# Fitting a helical minibinder to a Roadblock/LAMTOR2 domain

A methionine stood out from one helix of the target, a Roadblock/LAMTOR2 domain-containing protein from Streptomycetaceae. Its long side chain lay among small alanine and glycine residues, with a cluster of aspartates at one end of the helix and a loop alongside.

Target sequence: MTMPDGANETWYLAPITEIPGVRHALLMTLDGMVQARSENLSADDADGVAAMTSALHAASRAAVIPALGAAADTPIETVTVKVAEGTYMVMPAGANTLIAAAGDDSMHMGVVVHMMARQAKKLGEQHMSVSARSHDGAS

Starting minibinder, 63 residues: SIMEKMEAYRDIFKSLLRFAKEKGYDELYRDLQRIAENLFDRLFKRHGFSEEDARDFLRELDD

Structure prediction before any mutation:
């Protein structure tokens, strides 16, 4: 029983948000539940971003099947959205989780993608090792 | 306002759900339904929507 859900998983976001140009980072489930958010992102905004990101991920998967001839269970490696204000990137972080980062034009994409992938790998390993114990006391 | 944001999200989900239903993308449809339910349930709770107001709000999502 132990488990401050958001506090523990916030550690995984800190190395990403410390990269110059990154404004926010977010960890969420495939069904749109926020698991961790960077400090300056409100709960309402995080909930909206998580829901839209999960929908984007699901729709992207459906699109690549006919567009690329992809298998129905193909994993999405990344989703990238660029706008005038910056770039938003999403990638899988384990079987049921997505990690995302948003940053402005000064953000070094290669550095951010590398750190996101590194943290996603750590998170996937963490979730496998804390399966049943982390949920015993939670509803 | 939170209501304006919620209405914008509802419009987006309504369009996506209609598309998925019309194309027979059953897995996408179920995913979008679950995502929408999770979003609105959390926002209803955080912002004090009554059960009646929440039901009225969600009625538009189903057409």
């Amino acid at each position: 029983m132990t488990m401050p859900d958001g506090a523990n998983e916030t550690w995984y976001l800190a190395p990403i948000t410390e990269i110059p140009g990154v404004r926010h980072a977010l960890l969420m489930t495939l069904d749109g539940m926020v698991q961790a958010r960077s400090e300056n992102l409100s709960a309402d905004d995080a909930d909206g971003v998580a829901a839209m990101t999960s929908a984007l991920h699901a729709a992207s998967r459906a699109a690549v099947i006919p567009a690329l001839g992809a298998a129905a269970d193909t994993p999405i490696e990344t989703v990238t959205v660029k706008v005038a204000e910056g770039t938003y990137m999403v990638m899988p972080a384990g079987a049921n989780t997505l990690i995302a980062a948003a940053g402005d034009d000064s953000m070094h994409m290669g550095v951010v993608v590398h750190m996101m992938a590194r943290q996603a790998k750590k998170l996937g390993e963490q979730h496998m090792s804390v399966s049943a114990r982390s949920h015993d006391g939670a509803s | 306002s939170i209501m304006e944001k919620m209405e914008a999200y509802r419009d987006i989900f309504k369009s996506l759900l209609r598309f998925a239903k019309e194309k027979g993308y059953d897995e996408l449809y179920r995913d979008l339904q679950r995502i929408a339910e999770n979003l609105f349930d959390r926002l209803f709770k955080r912002h004090g929507f009554s059960e009646e107001d929440a039901r009225d709000f969600l009625r538009e999502l189903d057409d």

Every structure and every change in binding described here was computed, not measured.

The binder's first helix covered target Met52. Its second ran from target Ala58 past Ala55 and Ala51 to Asp47 and Asp44, also touching loop residues Asp31 and Met33. Each candidate was made from the best design so far, the incumbent, and compared with it. All changes were to the binder.

## The middle of the second helix

The first candidate was L39F+R42Y. Binder Leu39 had rested on target Asp47 and Ala51, while Arg42 had lain against target Met33 and formed a salt bridge with Asp47. The pair scored below the incumbent. No reliable bound structure emerged, but the loss of a charge pair and the bulk of the aromatic rings were both plausible causes.

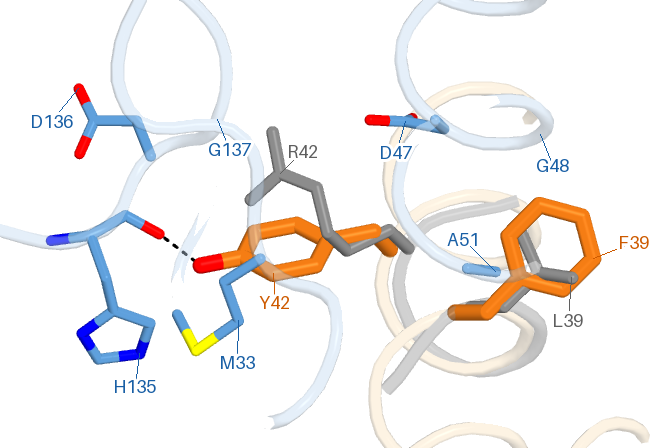
L39F+R42Y near target Met33, Asp47, Gly48 and Ala51, with old side chains in gray, new ones in orange and target residues in blue. Here and below, any dashes link polar atoms that lie close in one sampled model; the discussion ignores those that don't recur across predictions.

I2V+L28I+L39F+R42Y repeated those changes and also altered binder Ile2, which had touched target Asp44, and Leu28, which had touched target Ala58. Predicted affinity was lower than the incumbent's. The binder's placement was again uncertain, and the two conservative additions had not rescued the aromatic pair.

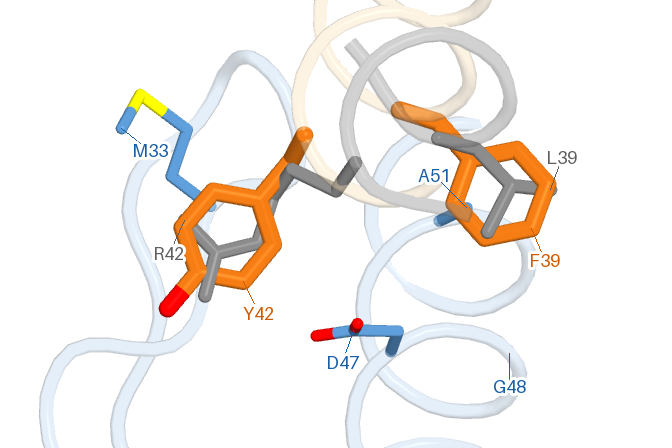
The L39F+R42Y portion of the candidate, beside target Met33, Asp47, Gly48 and Ala51.

Next came Y9S+D31G+L32A+L39R. Binder Tyr9 had covered target Gly48 and Met52, and the binder's own Asp31 had grazed target Ala58. Leu32 had met target Ala55, and Leu39 target Asp47 and Ala51. The set was predicted to be harmful, and it yielded no dependable pose. Smaller side chains probably gave up nonpolar contact, while glycine may have loosened the helix and arginine brought charge toward an alanine.

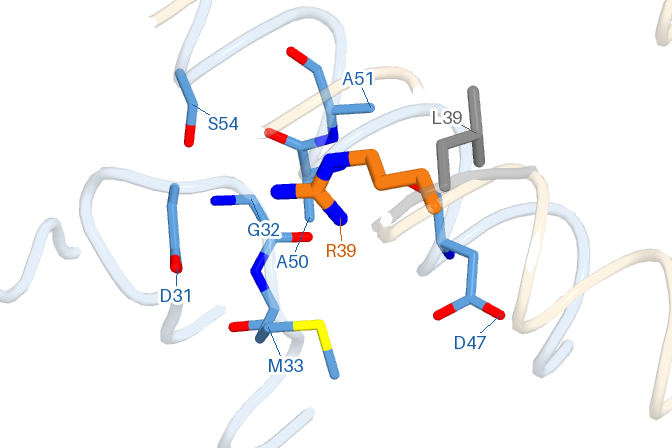
L39R laid onto the incumbent's pose, with target residues including Asp31, Met33, Asp47 and Ala51.

F40Y+D53G altered binder Phe40 in the second helix and Asp53 in the third, neither in sustained contact with the target. The changes were predicted to be harmless, with no clear gain, and the starting design remained the incumbent. The new residues also stayed off the target, which probably explained the tolerance.

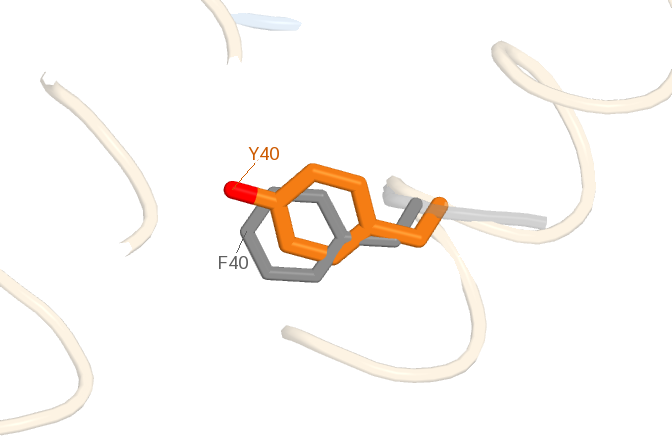
F40Y, with no target residue close enough to be drawn.

## Over the target's alanines

K5R+K23A+D31T+L32F involved binder Lys5, which had formed a salt bridge with target Asp45, and Lys23, which had no regular partner on the target. Binder Asp31 had brushed target Ala58, and Leu32 had sat on target Ala55. This candidate scored above the incumbent, and all four changes were carried forward.

Arg5 kept the salt bridge, Ala23 stayed clear, Thr31 still only brushed Ala58, and Phe32 lay on Ala55. Binder Ile35 gained contact with Ala55 too, while Ile2 lost its contact with target Asp44. A broad ring may have covered the low alanine surface better than leucine, although this candidate alone could not assign the credit.

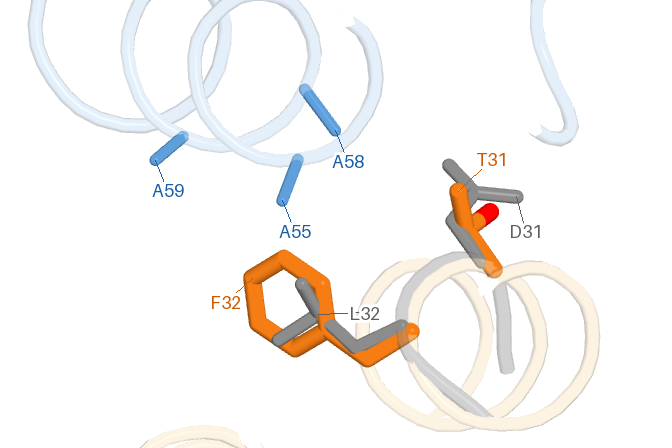
L32F+D31T opposite target Ala55, Ala58 and Ala59.

## Around target Met52 and the neighboring loop

Y9E+L16V+N38R+L43K reached across both contacting helices. Binder Tyr9 had lain over target Gly48 and Met52. Asn38 had touched target Met33 and hydrogen-bonded to both the backbone and side chain of target Asp31. Binder Leu16 had only skimmed target Ala55, as Leu43 had Asp44 and Asp47.

Predicted affinity was far lower, and the binder could not be placed with confidence. Adding positive charge near aspartates was evidently not enough. Losing the tyrosine ring or the asparagine's directional hydrogen bonds may have outweighed any attraction.

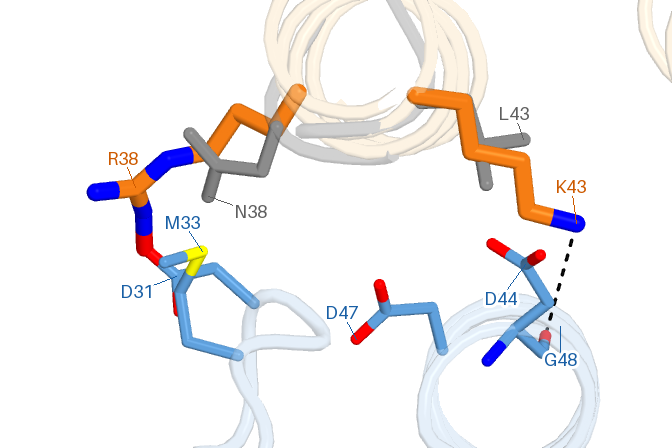
N38R+L43K with target Asp31, Met33, Asp44, Asp47 and Gly48.

F13Y+L39S changed binder Phe13, a partner of target Met52, and Leu39, which had covered target Asp47 and Ala51. The pair was predicted to destabilize the complex severely. With no trustworthy structure to inspect, the likely explanation rested on chemistry: each change put a hydroxyl at a nonpolar contact, where shedding water is costly, and serine also removed most of leucine's bulk.

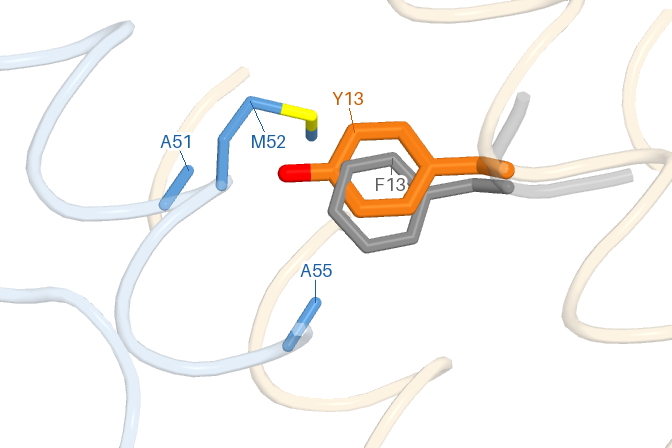
F13Y beside target Ala51, Met52 and Ala55.

S15A removed the hydroxyl from binder Ser15, a first-helix residue with no lasting target contact. The candidate scored about level with the incumbent and was not kept. Ala15 did not engage the target either, and although binder Leu43 settled against target Asp44, that brought no evident benefit.

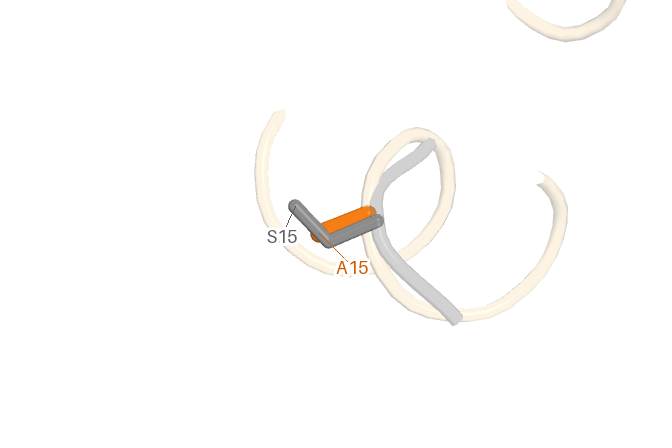
S15A on the binder, with no target residue near enough to show.

I12V+F32W+I35L+L39W exchanged four hydrophobic residues for others. Binder Ile12 had touched target Met52, Phe32 target Ala55, and Leu39 target Asp47 and Ala51. Ile35 had nestled among target Asp31, Ala51, Ser54 and Ala55. The candidate scored far below the incumbent, and its bound arrangement was unresolved. Shape apparently mattered as well as hydrophobicity: two tryptophans may have held the helices off the target, though the subtler changes could also have contributed.

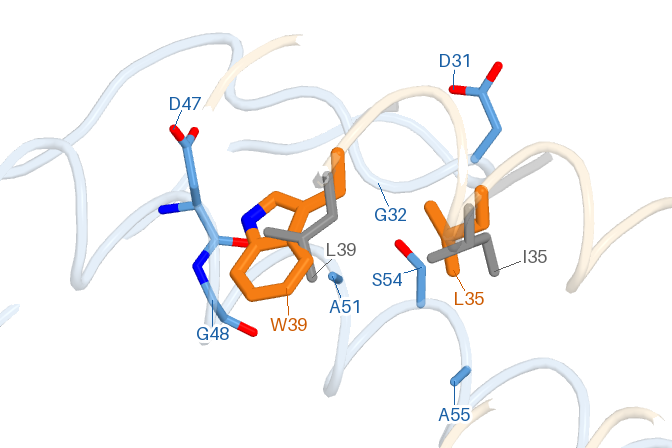
I35L+L39W superimposed on the incumbent's pose, near target Asp31, Asp47, Ala51, Ser54 and Ala55.

## The aspartate cluster and the binder's outer surface

R46N replaced binder Arg46, which had leaned on target Ala43 and formed salt bridges with Asp44 and Asp47. The change was predicted to be harmful. Asn46 made only glancing contact with Asp47, and the bridges were gone. As a single change, it gave good grounds to infer that this position benefited from a long, positively charged side chain.

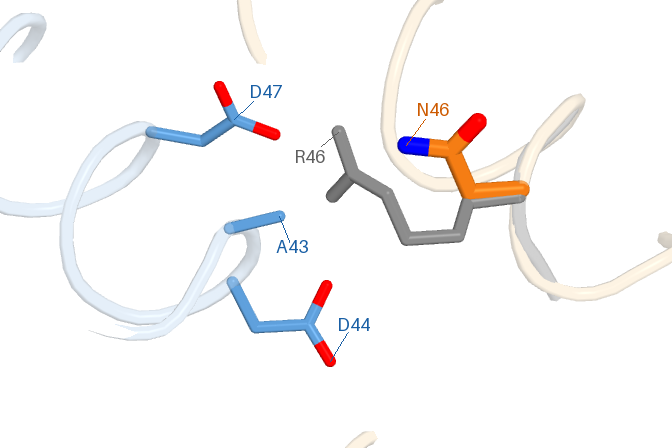
R46N facing target Ala43, Asp44 and Asp47.

A8E+Y25D put acidic residues in place of binder Ala8, in the first helix, and Tyr25, in a loop. Neither had held a steady contact with the target. Predicted affinity was higher, and the candidate became the incumbent. Glu8 and Asp25 remained off the interface, while binder Ile2 regained its contact with target Asp44. The contacts offered no clear explanation for the gain.

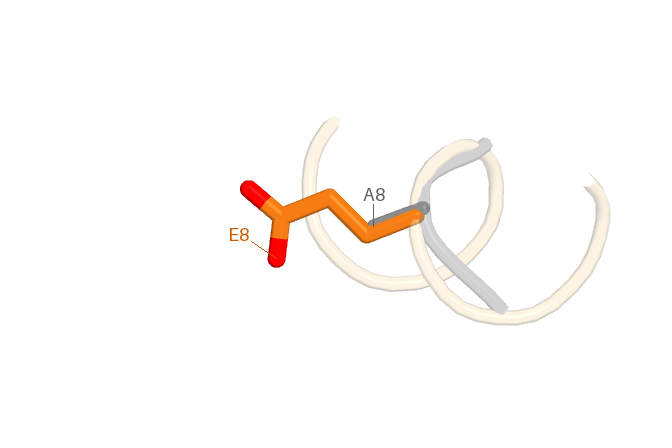
A8E, with no target residue within drawing distance.

R59A shortened binder Arg59, a third-helix residue without a consistent target partner. Predicted affinity was essentially unchanged, so the incumbent kept its arginine. Ala59 likewise made no stable contact. The contrast with Arg46 suggested that an arginine's value depended on what it faced.

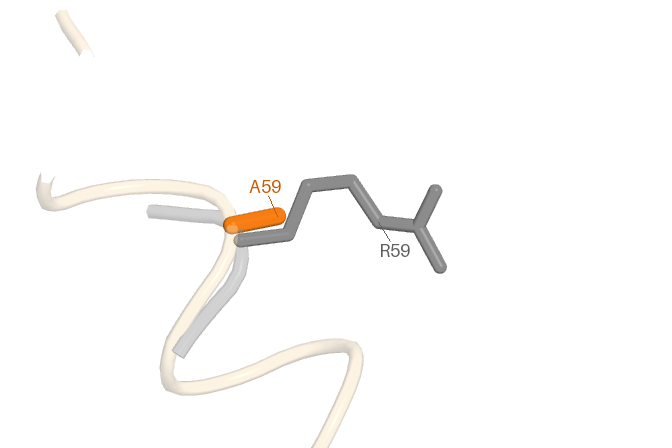
R59A on the binder, too far from the target for any of its residues to appear.

In R42V+H47K, binder Arg42 had lain against target Met33 and Asp47, forming a salt bridge with the latter. Binder His47 had rested on target Asp44 and hydrogen-bonded to it. The candidate scored below the incumbent. Val42 retained the Met33 contact but lost Asp47, while Lys47 formed a salt bridge with Asp44. Valine's lack of reach and charge was a possible cause, but its effect could not be separated from the lysine's.

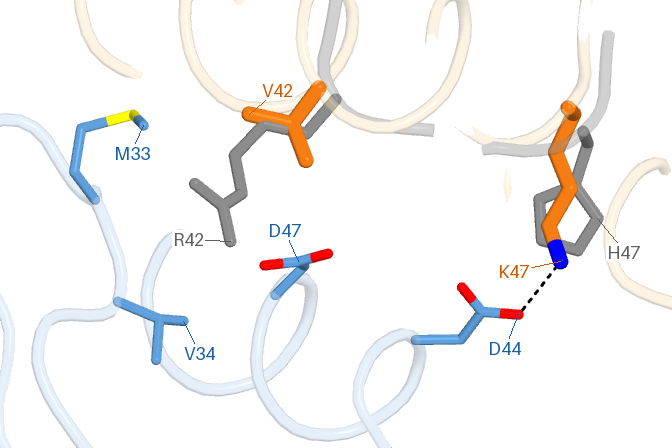
R42V+H47K with target Met33, Val34, Asp44 and Asp47.

H47K then appeared alone, replacing the histidine that had packed against and hydrogen-bonded to target Asp44. It was predicted to destabilize the complex. Lys47 again made a salt bridge with Asp44, so a new charge pair did not guarantee an improvement. The compact histidine ring probably offered a closer fit than a flexible lysine, whose charge would be partly screened by water.

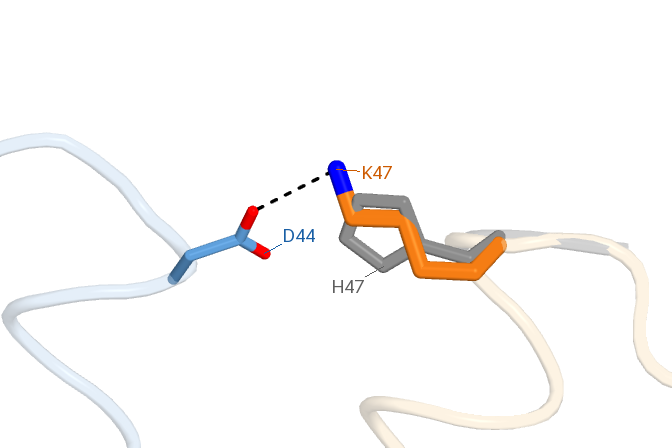
H47K next to target Asp44.

## Target Ala55 and the binder's first helix

F32L returned binder Phe32, which had lain on target Ala55, to the original leucine. Predicted affinity was lower, and phenylalanine stayed. Leu32 still touched Ala55, but binder Ile35 no longer did. This reversal isolated one of the four changes accepted together earlier, and it suggested that the ring helped partly by seating Ile35 against the target.

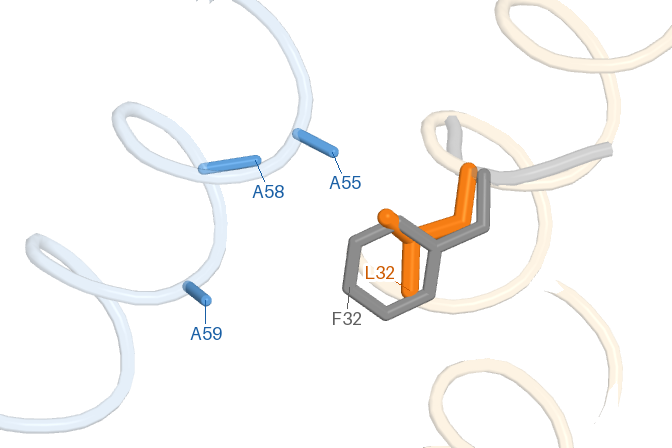
F32L over target Ala55, Ala58 and Ala59.

F19A removed the ring of binder Phe19, a first-helix residue with no persistent target contact. The change was predicted to be helpful and was carried forward. Ala19 made no regular contact either, and binder Arg34 lost a salt bridge that it had made with target Asp31 in the incumbent. The contacts did not account for the result; an effect on how the binder's own helices packed was one possibility.

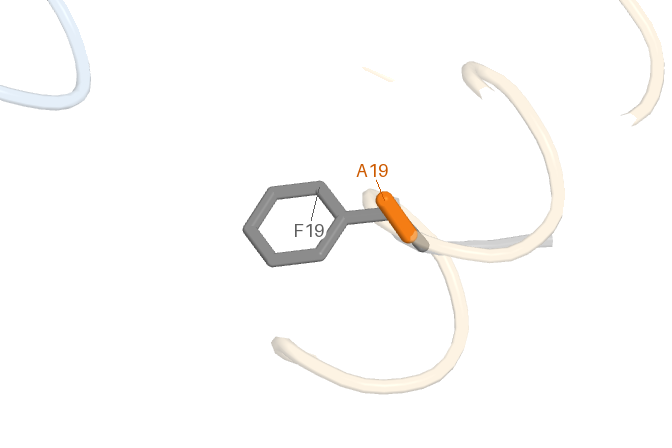
F19A, with no target residue lying close enough to include.

R5N+I12N+L16W+R46H changed binder Arg5, which had paired with target Asp45, and Ile12, which had touched target Met52. Leu16 had grazed target Ala55, and Arg46 had met target Ala43 while bridging Asp44 and Asp47. The candidate scored far below the incumbent.

Trp16 gained packing against Met52 and Ala55, but Asn5 lost steady contact, Asn12 scarcely reached Met52, and His46 only brushed Asp44. The lost salt bridges and nonpolar contact probably outweighed anything the tryptophan added, in keeping with the result for R46N.

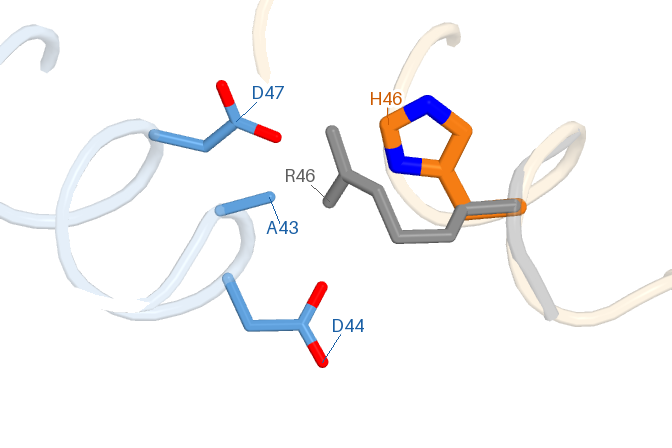
R46H opposite target Ala43, Asp44 and Asp47.

## The whole interface

The best design overall carried K5R+A8E+F19A+K23A+Y25D+D31T+L32F. It scored far above the starting design, and its interface was predicted with confidence.

Final sequence: SIMERMEEYRDIFKSLLRAAKEAGDDELYRTFQRIAENLFDRLFKRHGFSEEDARDFLRELDD

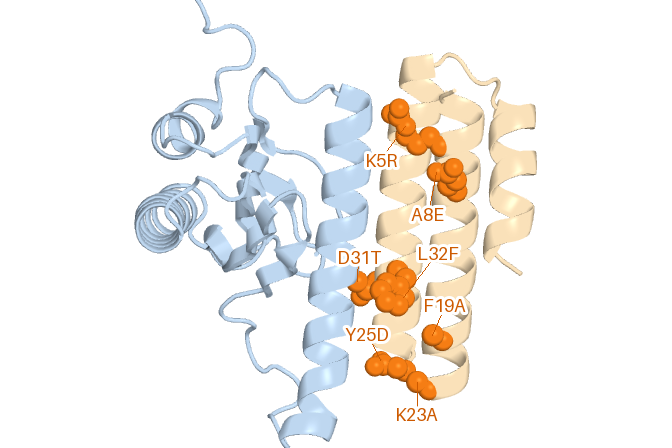
The final complex, with the target in pale blue, the binder in pale orange and side chains that differ from the start as orange spheres.

The predictions favored a closely fitted nonpolar center. Binder Tyr9, Ile12 and Phe13 gathered around target Met52, while Leu28, Phe32, Ile35 and Leu39 covered the target's alanines. Phenylalanine over leucine at position 32 was the best-supported preference there. Every candidate that replaced Leu39, whether with an aromatic, charged or small polar residue, scored below its incumbent, although other changes always came with it.

Around that center, the favored designs gave the target's aspartates specific partners. Binder Arg5 met Asp45, Arg42 met Asp47, Arg46 spanned Asp44 and Asp47, and His47 hydrogen-bonded to Asp44. At the target loop, binder Asn38 hydrogen-bonded to Asp31, and in the final model Arg42 also reached the backbone of Gly32. Single changes supported arginine at position 46 and histidine at 47, whereas evidence for the others came from contacts and combined changes.

Positions away from the interface were more tolerant and sometimes gave unexplained gains. At the interface itself, the predictions argued against shortening the arginines, trading the histidine for lysine, putting polar groups into the nonpolar center, or crowding the middle of the second helix with large rings.